Nanobody substitutions against a Triparma YCII-related domain-containing protein

The target was a YCII-related domain-containing protein from Triparma.

Target sequence: MNQALSRVARVSVMVLSRRAFSAPPAPVPHYILTYPYPPTILEDRVPHRPGHVGLAKQHKAAGTLLYAGGLSSPLSSTSNRELPTEGVFLFNCEKAAEEFIEDDPYVKSGVVDRAGITIREWACVVTP

Starting nanobody, numbered sequentially along the chain: EVQLVESGGGLVQAGGSLRLSCVASGIIVELVVLAWYRQPPGNERDWVATIHQTKLKYADSVKGRFTVSRDNAKNTLYLQMNSLEPEDTATYYCWDPYRVIWGQGTLVTVSS

Computed backbone of the complex, before any changes:
Amino acid sequence: MNQALSRVARVSVMVLSRRAFSAPPAPVPHYILTYPYPPTILEDRVPHRPGHVGLAKQHKAAGTLLYAGGLSSPLSSTSNRELPTEGVFLFNCEKAAEEFIEDDPYVKSGVVDRAGITIREWACVVTP
Amino acid sequence: EVQLVESGGGLVQAGGSLRLSCVASGIIVELVVLAWYRQPPGNERDWVATIHQTKLKYADSVKGRFTVSRDNAKNTLYLQMNSLEPEDTATYYCWDPYRVIWGQGTLVTVSS
Repeated sequence: MNQALSRVARVSVMVLSRRAFSAPPAPVPHYILTYPYPPTILEDRVPHRPGHVGLAKQHKAAGTLLYAGGLSSPLSSTSNRELPTEGVFLFNCEKAAEEFIEDDPYVKSGVVDRAGITIREWACVVTP
Repeated sequence: EVQLVESGGGLVQAGGSLRLSCVASGIIVELVVLAWYRQPPGNERDWVATIHQTKLKYADSVKGRFTVSRDNAKNTLYLQMNSLEPEDTATYYCWDPYRVIWGQGTLVTVSS
């Protein structure tokens, strides 16, 4: 009986404390699209890069693509930070990421191997 | 700030030659990937050629007629165009694919 009342009192204090401090925001699902790049990506992409960038701009304007860029090898192991080993694209909509793959000149041309492409959900907690 | 400035366009007769220049600032042409593109009137931009260090690549439509070179001391990229055809009529652009930076373009008109 005493232990049950003590737990009820502690729960009440915790509930009031949470109301006094904003509840943490629920995770916001985002989608990380990742392309594997060949070592020759800087040359191989050139004929297809304007179409690829144009597609990225279309999705940015639609509000579905938030960030797009290239990842180098880990900073501890790379001498060339301008050589990406992966393309990374942050979407707020899984369907938009799938459409991006289907429309991308990098994928259609075979510069990016479709079999190595992944989409992963990122449960985004801290947002701008 | 990176800037690319094309020049050397003009009117030329079919079978003629022309050399285009692209003066770069804010990058070192020897160290980066650069490309030539062209936009025929009423059409989309088409890839023409790529230079990266010692690697040169050309679109099939220009192989054997066009040559890319650079002058590192002047930080300048060149496109030598020979055996010009009316289908080569276009605005020619110098392009930095990494930074997605275009020059303003230079118009080449090849008359028959």

All structures and changes in binding described here were predicted, not measured.

The first mutant combined Pro97→Leu and Val100→Leu in the binder's CDR3. Pro97 had rested against target Val46 and made a backbone hydrogen bond to Arg49, while Val100 touched target Val53. The mutant was predicted to bind far less strongly than its parent, the starting design. Both leucines kept those contacts and added packing against Arg49, but binder Tyr37 and Tyr98 lost hydrogen bonds to target Pro47 and Arg49, respectively. Removing the rigid proline may have unsettled the loop.

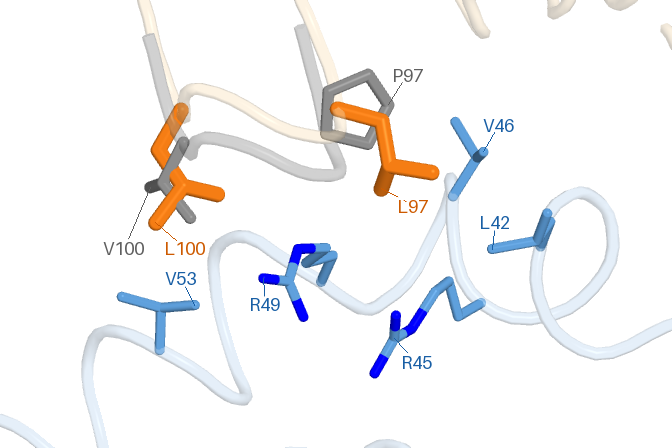
Pro97→Leu and Val100→Leu, with old side chains gray, new ones orange, and target residues including Val46, Arg49 and Val53 blue. The close-ups each come from a single predicted structure, whose polar contacts are dashed; a bond that most other predictions lack is treated as absent in the text.

His52→Phe replaced a CDR2 histidine that lay against target Glu43 and hydrogen-bonded to it. In the predictions, this binder greatly underperformed the parent. No reliable binding pose emerged, possibly because phenylalanine cannot donate a hydrogen bond to a carboxylate.

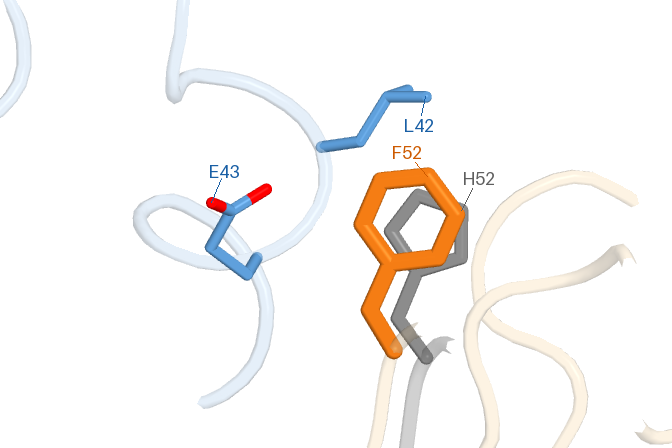
His52→Phe beside target Leu42 and Glu43.

Val33→Thr changed a CDR1 residue that only grazed target Leu42 and Val46. Binding was expected to be far looser than the parent's, and the pose was uncertain. Threonine is about the size of valine, so the likely problem was a hydroxyl in nonpolar surroundings.

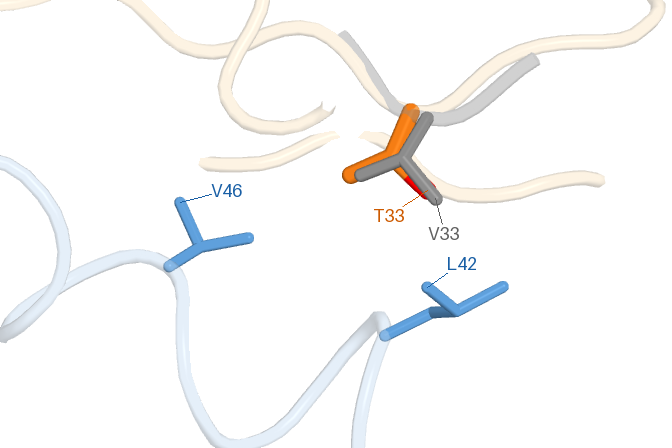
Val33→Thr beside target Leu42 and Val46.

His52→Ile put a branched aliphatic side chain in place of the histidine bonded to target Glu43. Its computed standing was far below the parent's. The complex could not be modelled with confidence; like phenylalanine, isoleucine presumably left Glu43 without its polar partner.

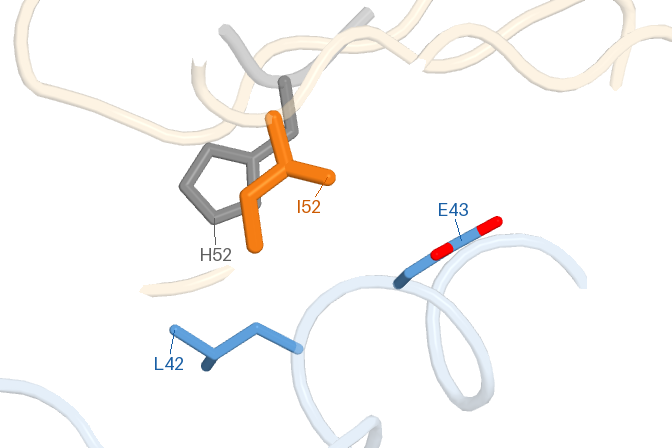
His52→Ile beside target Leu42 and Glu43.

Trp95→Glu and Tyr98→Ile were paired in CDR3. Trp95 had covered target Val46, Arg49 and Pro50, and Tyr98 had a backbone hydrogen bond to Arg49. The pair lowered predicted affinity. Glu95 found no stable contact and the binder shifted, bringing Ile98 against target Leu42 and Glu43. New contacts included a salt bridge from binder Glu44 to target Lys57, but binder Tyr37, Thr50 and Lys55 lost their links to target Pro47, Val46 and Glu43, respectively. Losing the broad indole ring plausibly removed an anchor.

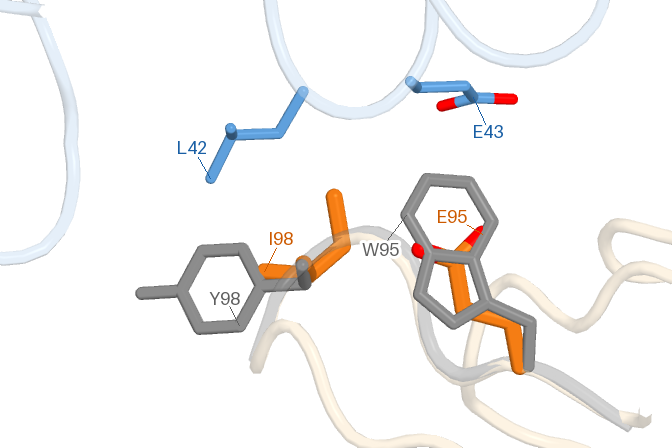
Trp95→Glu and Tyr98→Ile near target Leu42 and Glu43, with the old binder overlaid on the new pose.

Pro97→Arg and Val100→Ile altered the CDR3 residues that met target Val46, Arg49 and Val53. Here modelled binding fell sharply, leaving no dependable pose. The arginine may have cost loop rigidity while adding positive charge near target Arg45 and Arg49, though this mutant could not separate the two substitutions.

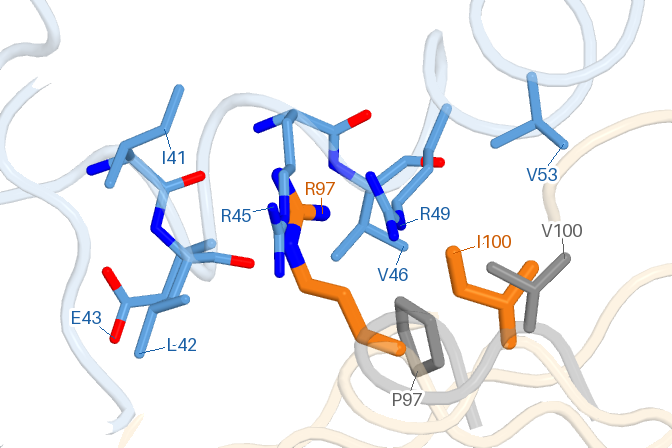
Pro97→Arg and Val100→Ile overlaid on the parent's pose, near target Arg45, Val46, Arg49 and Val53.

Val33→Trp came with Lys55→Val. Val33 had lightly touched target Leu42 and Val46, and Lys55 in CDR2 had leaned on target Glu43. The mutant was predicted to bind much less strongly than the parent, and its placement was unclear. Tryptophan may have been too bulky, and valine removed a positive charge beside an acidic patch.

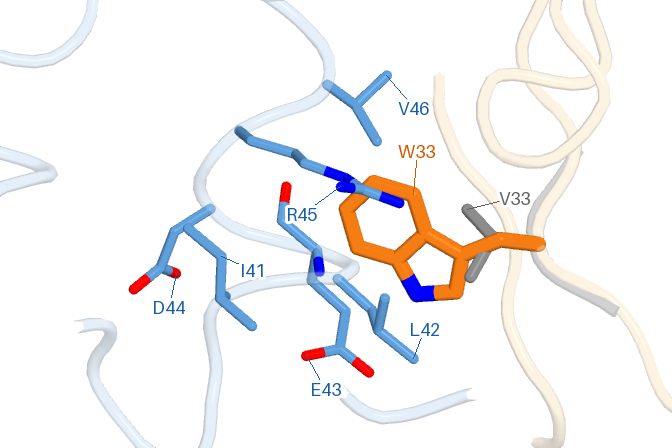
Val33→Trp overlaid on the parent's pose, near target Leu42, Glu43 and Val46.

Tyr98→Phe and Val100→Ala changed the residues that supplied a backbone hydrogen bond to target Arg49 and packing against Val53. This binder underperformed the parent in the predictions. Phe98 only brushed target Arg45 and Arg49, Ala100 had no lasting contact, and binder Trp102 came off target Pro50. Alanine was probably too short to reach the helix.

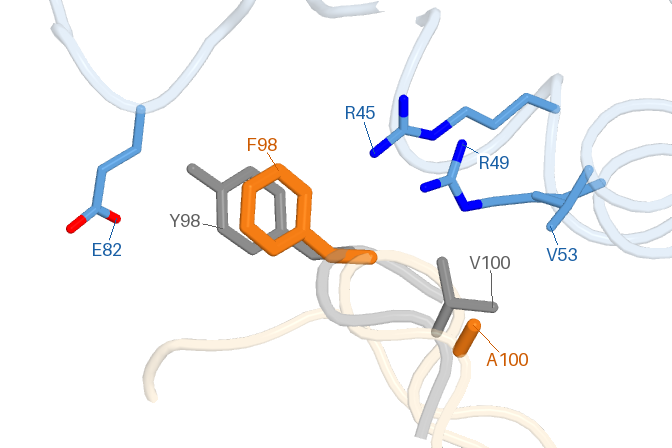
Tyr98→Phe and Val100→Ala near target Arg45, Arg49, Val53 and Glu82.

Thr50→Ile replaced a CDR2 residue that sat against target Val46. Predicted binding was looser than the parent's. Ile50 touched both Val46 and Pro47 of the target, so the contacts did not explain the loss.

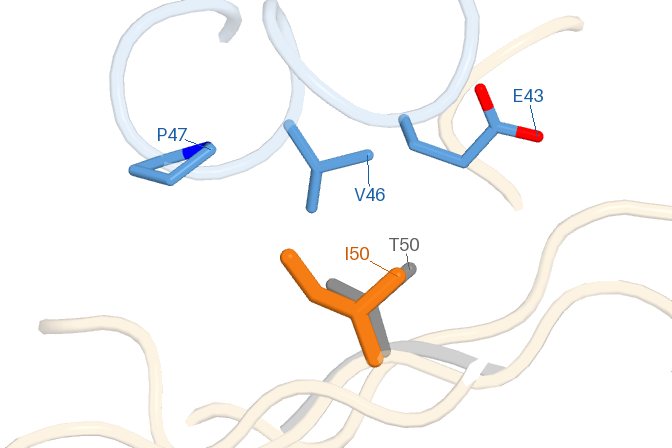
Thr50→Ile beside target Glu43, Val46 and Pro47.

His52→Lys exchanged the histidine bonded to target Glu43 for a flexible, positive side chain. The prediction placed it far below the parent, without a trustworthy pose. Complementary charge was apparently not enough, suggesting that histidine's shape and hydrogen-bond geometry both mattered.

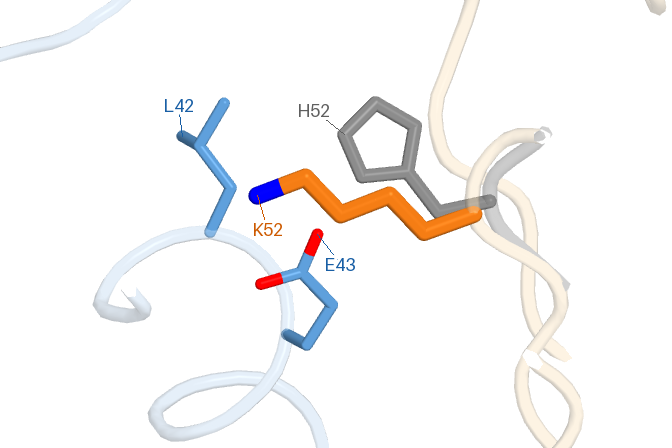
His52→Lys overlaid on the parent's pose, beside target Leu42 and Glu43.

Val33→Thr was next combined with Tyr98→Phe. The valine had skimmed target Leu42 and Val46, and the tyrosine had its backbone bond to target Arg49. Together they greatly lowered computed affinity, and no convincing complex resulted. Val33→Thr had done the same alone and could account for this.

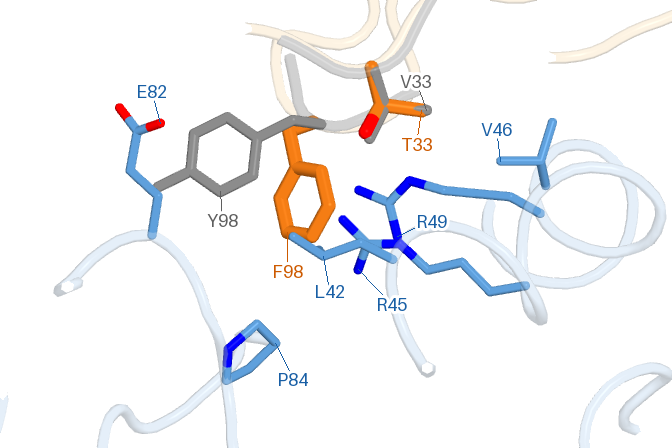
Val33→Thr and Tyr98→Phe overlaid on the parent's pose, near target Leu42, Val46, Arg49 and Glu82.

Ala35→Leu, at a CDR1 position in faint contact with target Val46, was also paired with Tyr98→Phe beside target Arg49. Here predicted binding dropped steeply and the pose was unresolved. Leucine may have crowded a small space, although neither substitution was tried alone.

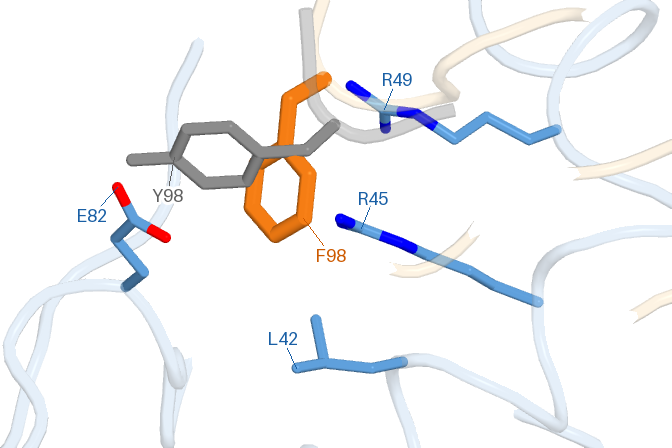
Tyr98→Phe overlaid on the parent's pose, near target Arg45, Arg49 and Glu82.

Val100→Ile, now alone, added one carbon to the residue touching target Val53. The mutant was predicted to bind more strongly and became the new parent. Ile100 lay against target Arg49 instead, probably using the nonpolar stretch of that side chain, and binder Tyr98 lost its backbone bond to Arg49. This pointed to Pro97→Arg as the harmful half of the earlier pair.

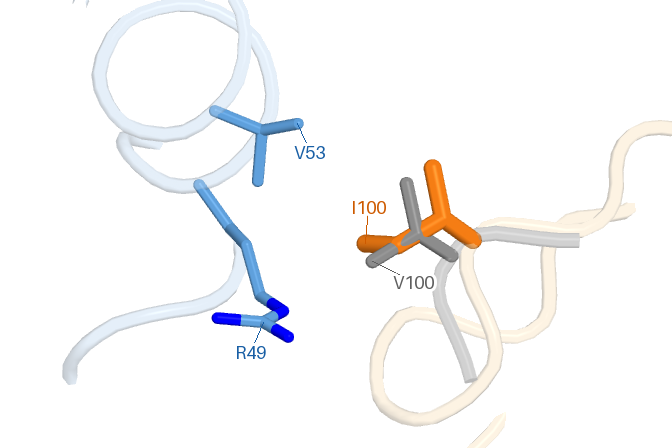
Val100→Ile beside target Arg49 and Val53.

Tyr98→His changed a residue that now only grazed target Arg45, Arg49 and Glu82. The binder performed about like the parent in the predictions, and the substitution was not kept. His98 also made just glancing contact with the two arginines, so neither ring seemed to contribute much.

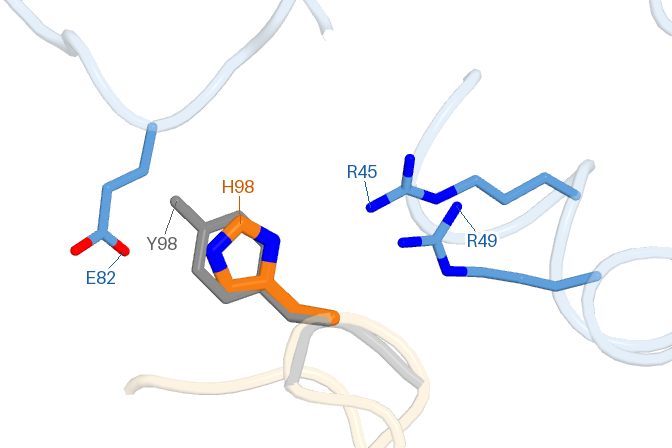
Tyr98→His near target Arg45, Arg49 and Glu82.

Pro97→Ile replaced the proline that touched target Val46 and made a backbone bond to Arg49. Binding was expected to be looser than the parent's. Ile97 kept both contacts and added packing against Arg49, but binder Ile100 lost its own packing there. Also gone were binder Tyr37's hydrogen bond to target Pro47 and binder Lys57's salt bridge to target Asp44. As with leucine, a local gain apparently disturbed the wider fit.

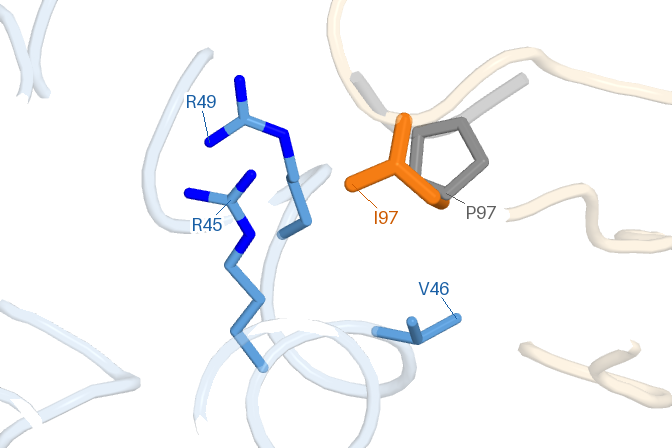
Pro97→Ile beside target Arg45, Val46 and Arg49.

Tyr98→Arg and Ile100→Trp were made together. Tyr98 had been in marginal contact with target Arg45, Arg49 and Glu82, and Ile100 had rested on Arg49. The pair outperformed the parent in predicted binding, and both were carried forward. Arg98 lay against Glu82, in a target loop, and formed a salt bridge with it. Trp100 spread across target Arg49, Pro50 and Val53, while binder Trp102 left Pro50. The charge pair, the broader packing or both could have supplied the gain.

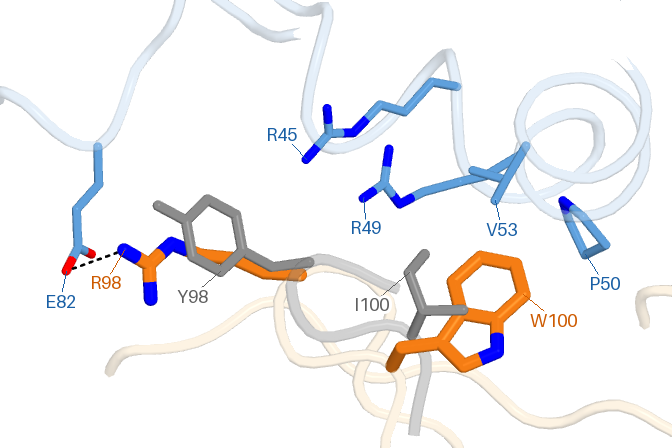
Tyr98→Arg and Ile100→Trp near target Arg49, Pro50, Val53 and Glu82.

Ala35→Val was combined with Pro97→Glu. Ala35 had scarcely reached target Val46, whereas Pro97 sat against it and bonded to target Arg49. The substitutions lowered predicted affinity and were not kept. Val35 now pressed on Val46, and Glu97 retained proline's contacts while adding salt bridges to target Arg45 and Arg49. However, binder Val33 and Thr50 came away from target Leu42 and Val46, respectively. Crowding at position 35 or loss of the proline may have outweighed the new charge pairs.

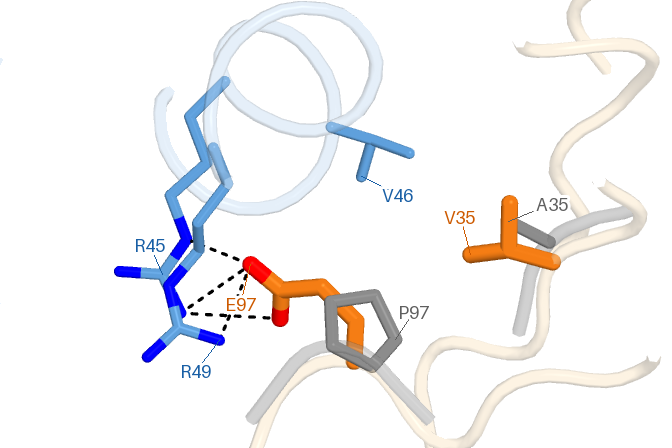
Ala35→Val and Pro97→Glu near target Arg45, Val46 and Arg49.

The best design overall differed from the start by Tyr98→Arg and Val100→Trp. It was predicted to bind far better than the starting nanobody, with a confidently modelled interface.

Final sequence: EVQLVESGGGLVQAGGSLRLSCVASGIIVELVVLAWYRQPPGNERDWVATIHQTKLKYADSVKGRFTVSRDNAKNTLYLQMNSLEPEDTATYYCWDPRRWIWGQGTLVTVSS

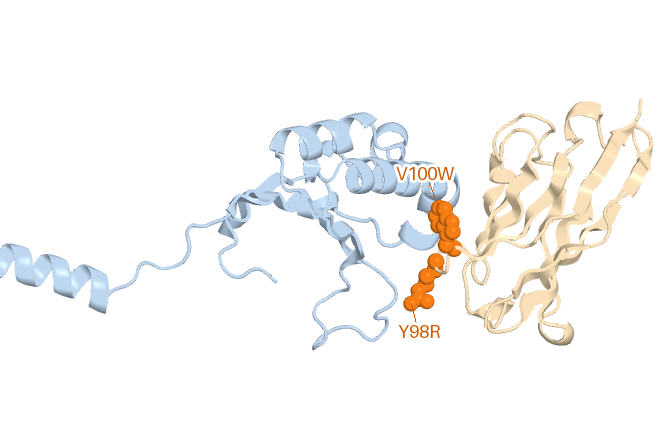
The whole final complex, with the target pale blue, the binder pale orange and the side chains that differ from the start as orange spheres.

The predictions favored a binder that covered the target's helical surface from Leu42 to Val53 with largely nonpolar side chains and met its acidic residues with polar or positive ones. In CDR3, Trp95, Pro97 and a large hydrophobic residue at 100, tryptophan in the best design, covered target Val46, Arg49, Pro50 and Val53. Framework Tyr37 hydrogen-bonded to the target backbone at Val46 and Pro47, with binder Trp47 and Thr50 packing alongside. Among the polar contacts, binder His52 and Lys55 met target Glu43, binder Lys57 met target Asp44, and binder Arg98 reached target Glu82.

The predictions disfavored replacing binder His52 or Pro97, making Val33 polar, or changing Thr50 to isoleucine. Mutants that enlarged positions 33 or 35, removed Trp95 or shortened position 100 also fared worse, though each carried a second substitution. Extra contacts at one position were no guarantee of better predicted binding, particularly when contacts outside CDR3 were lost.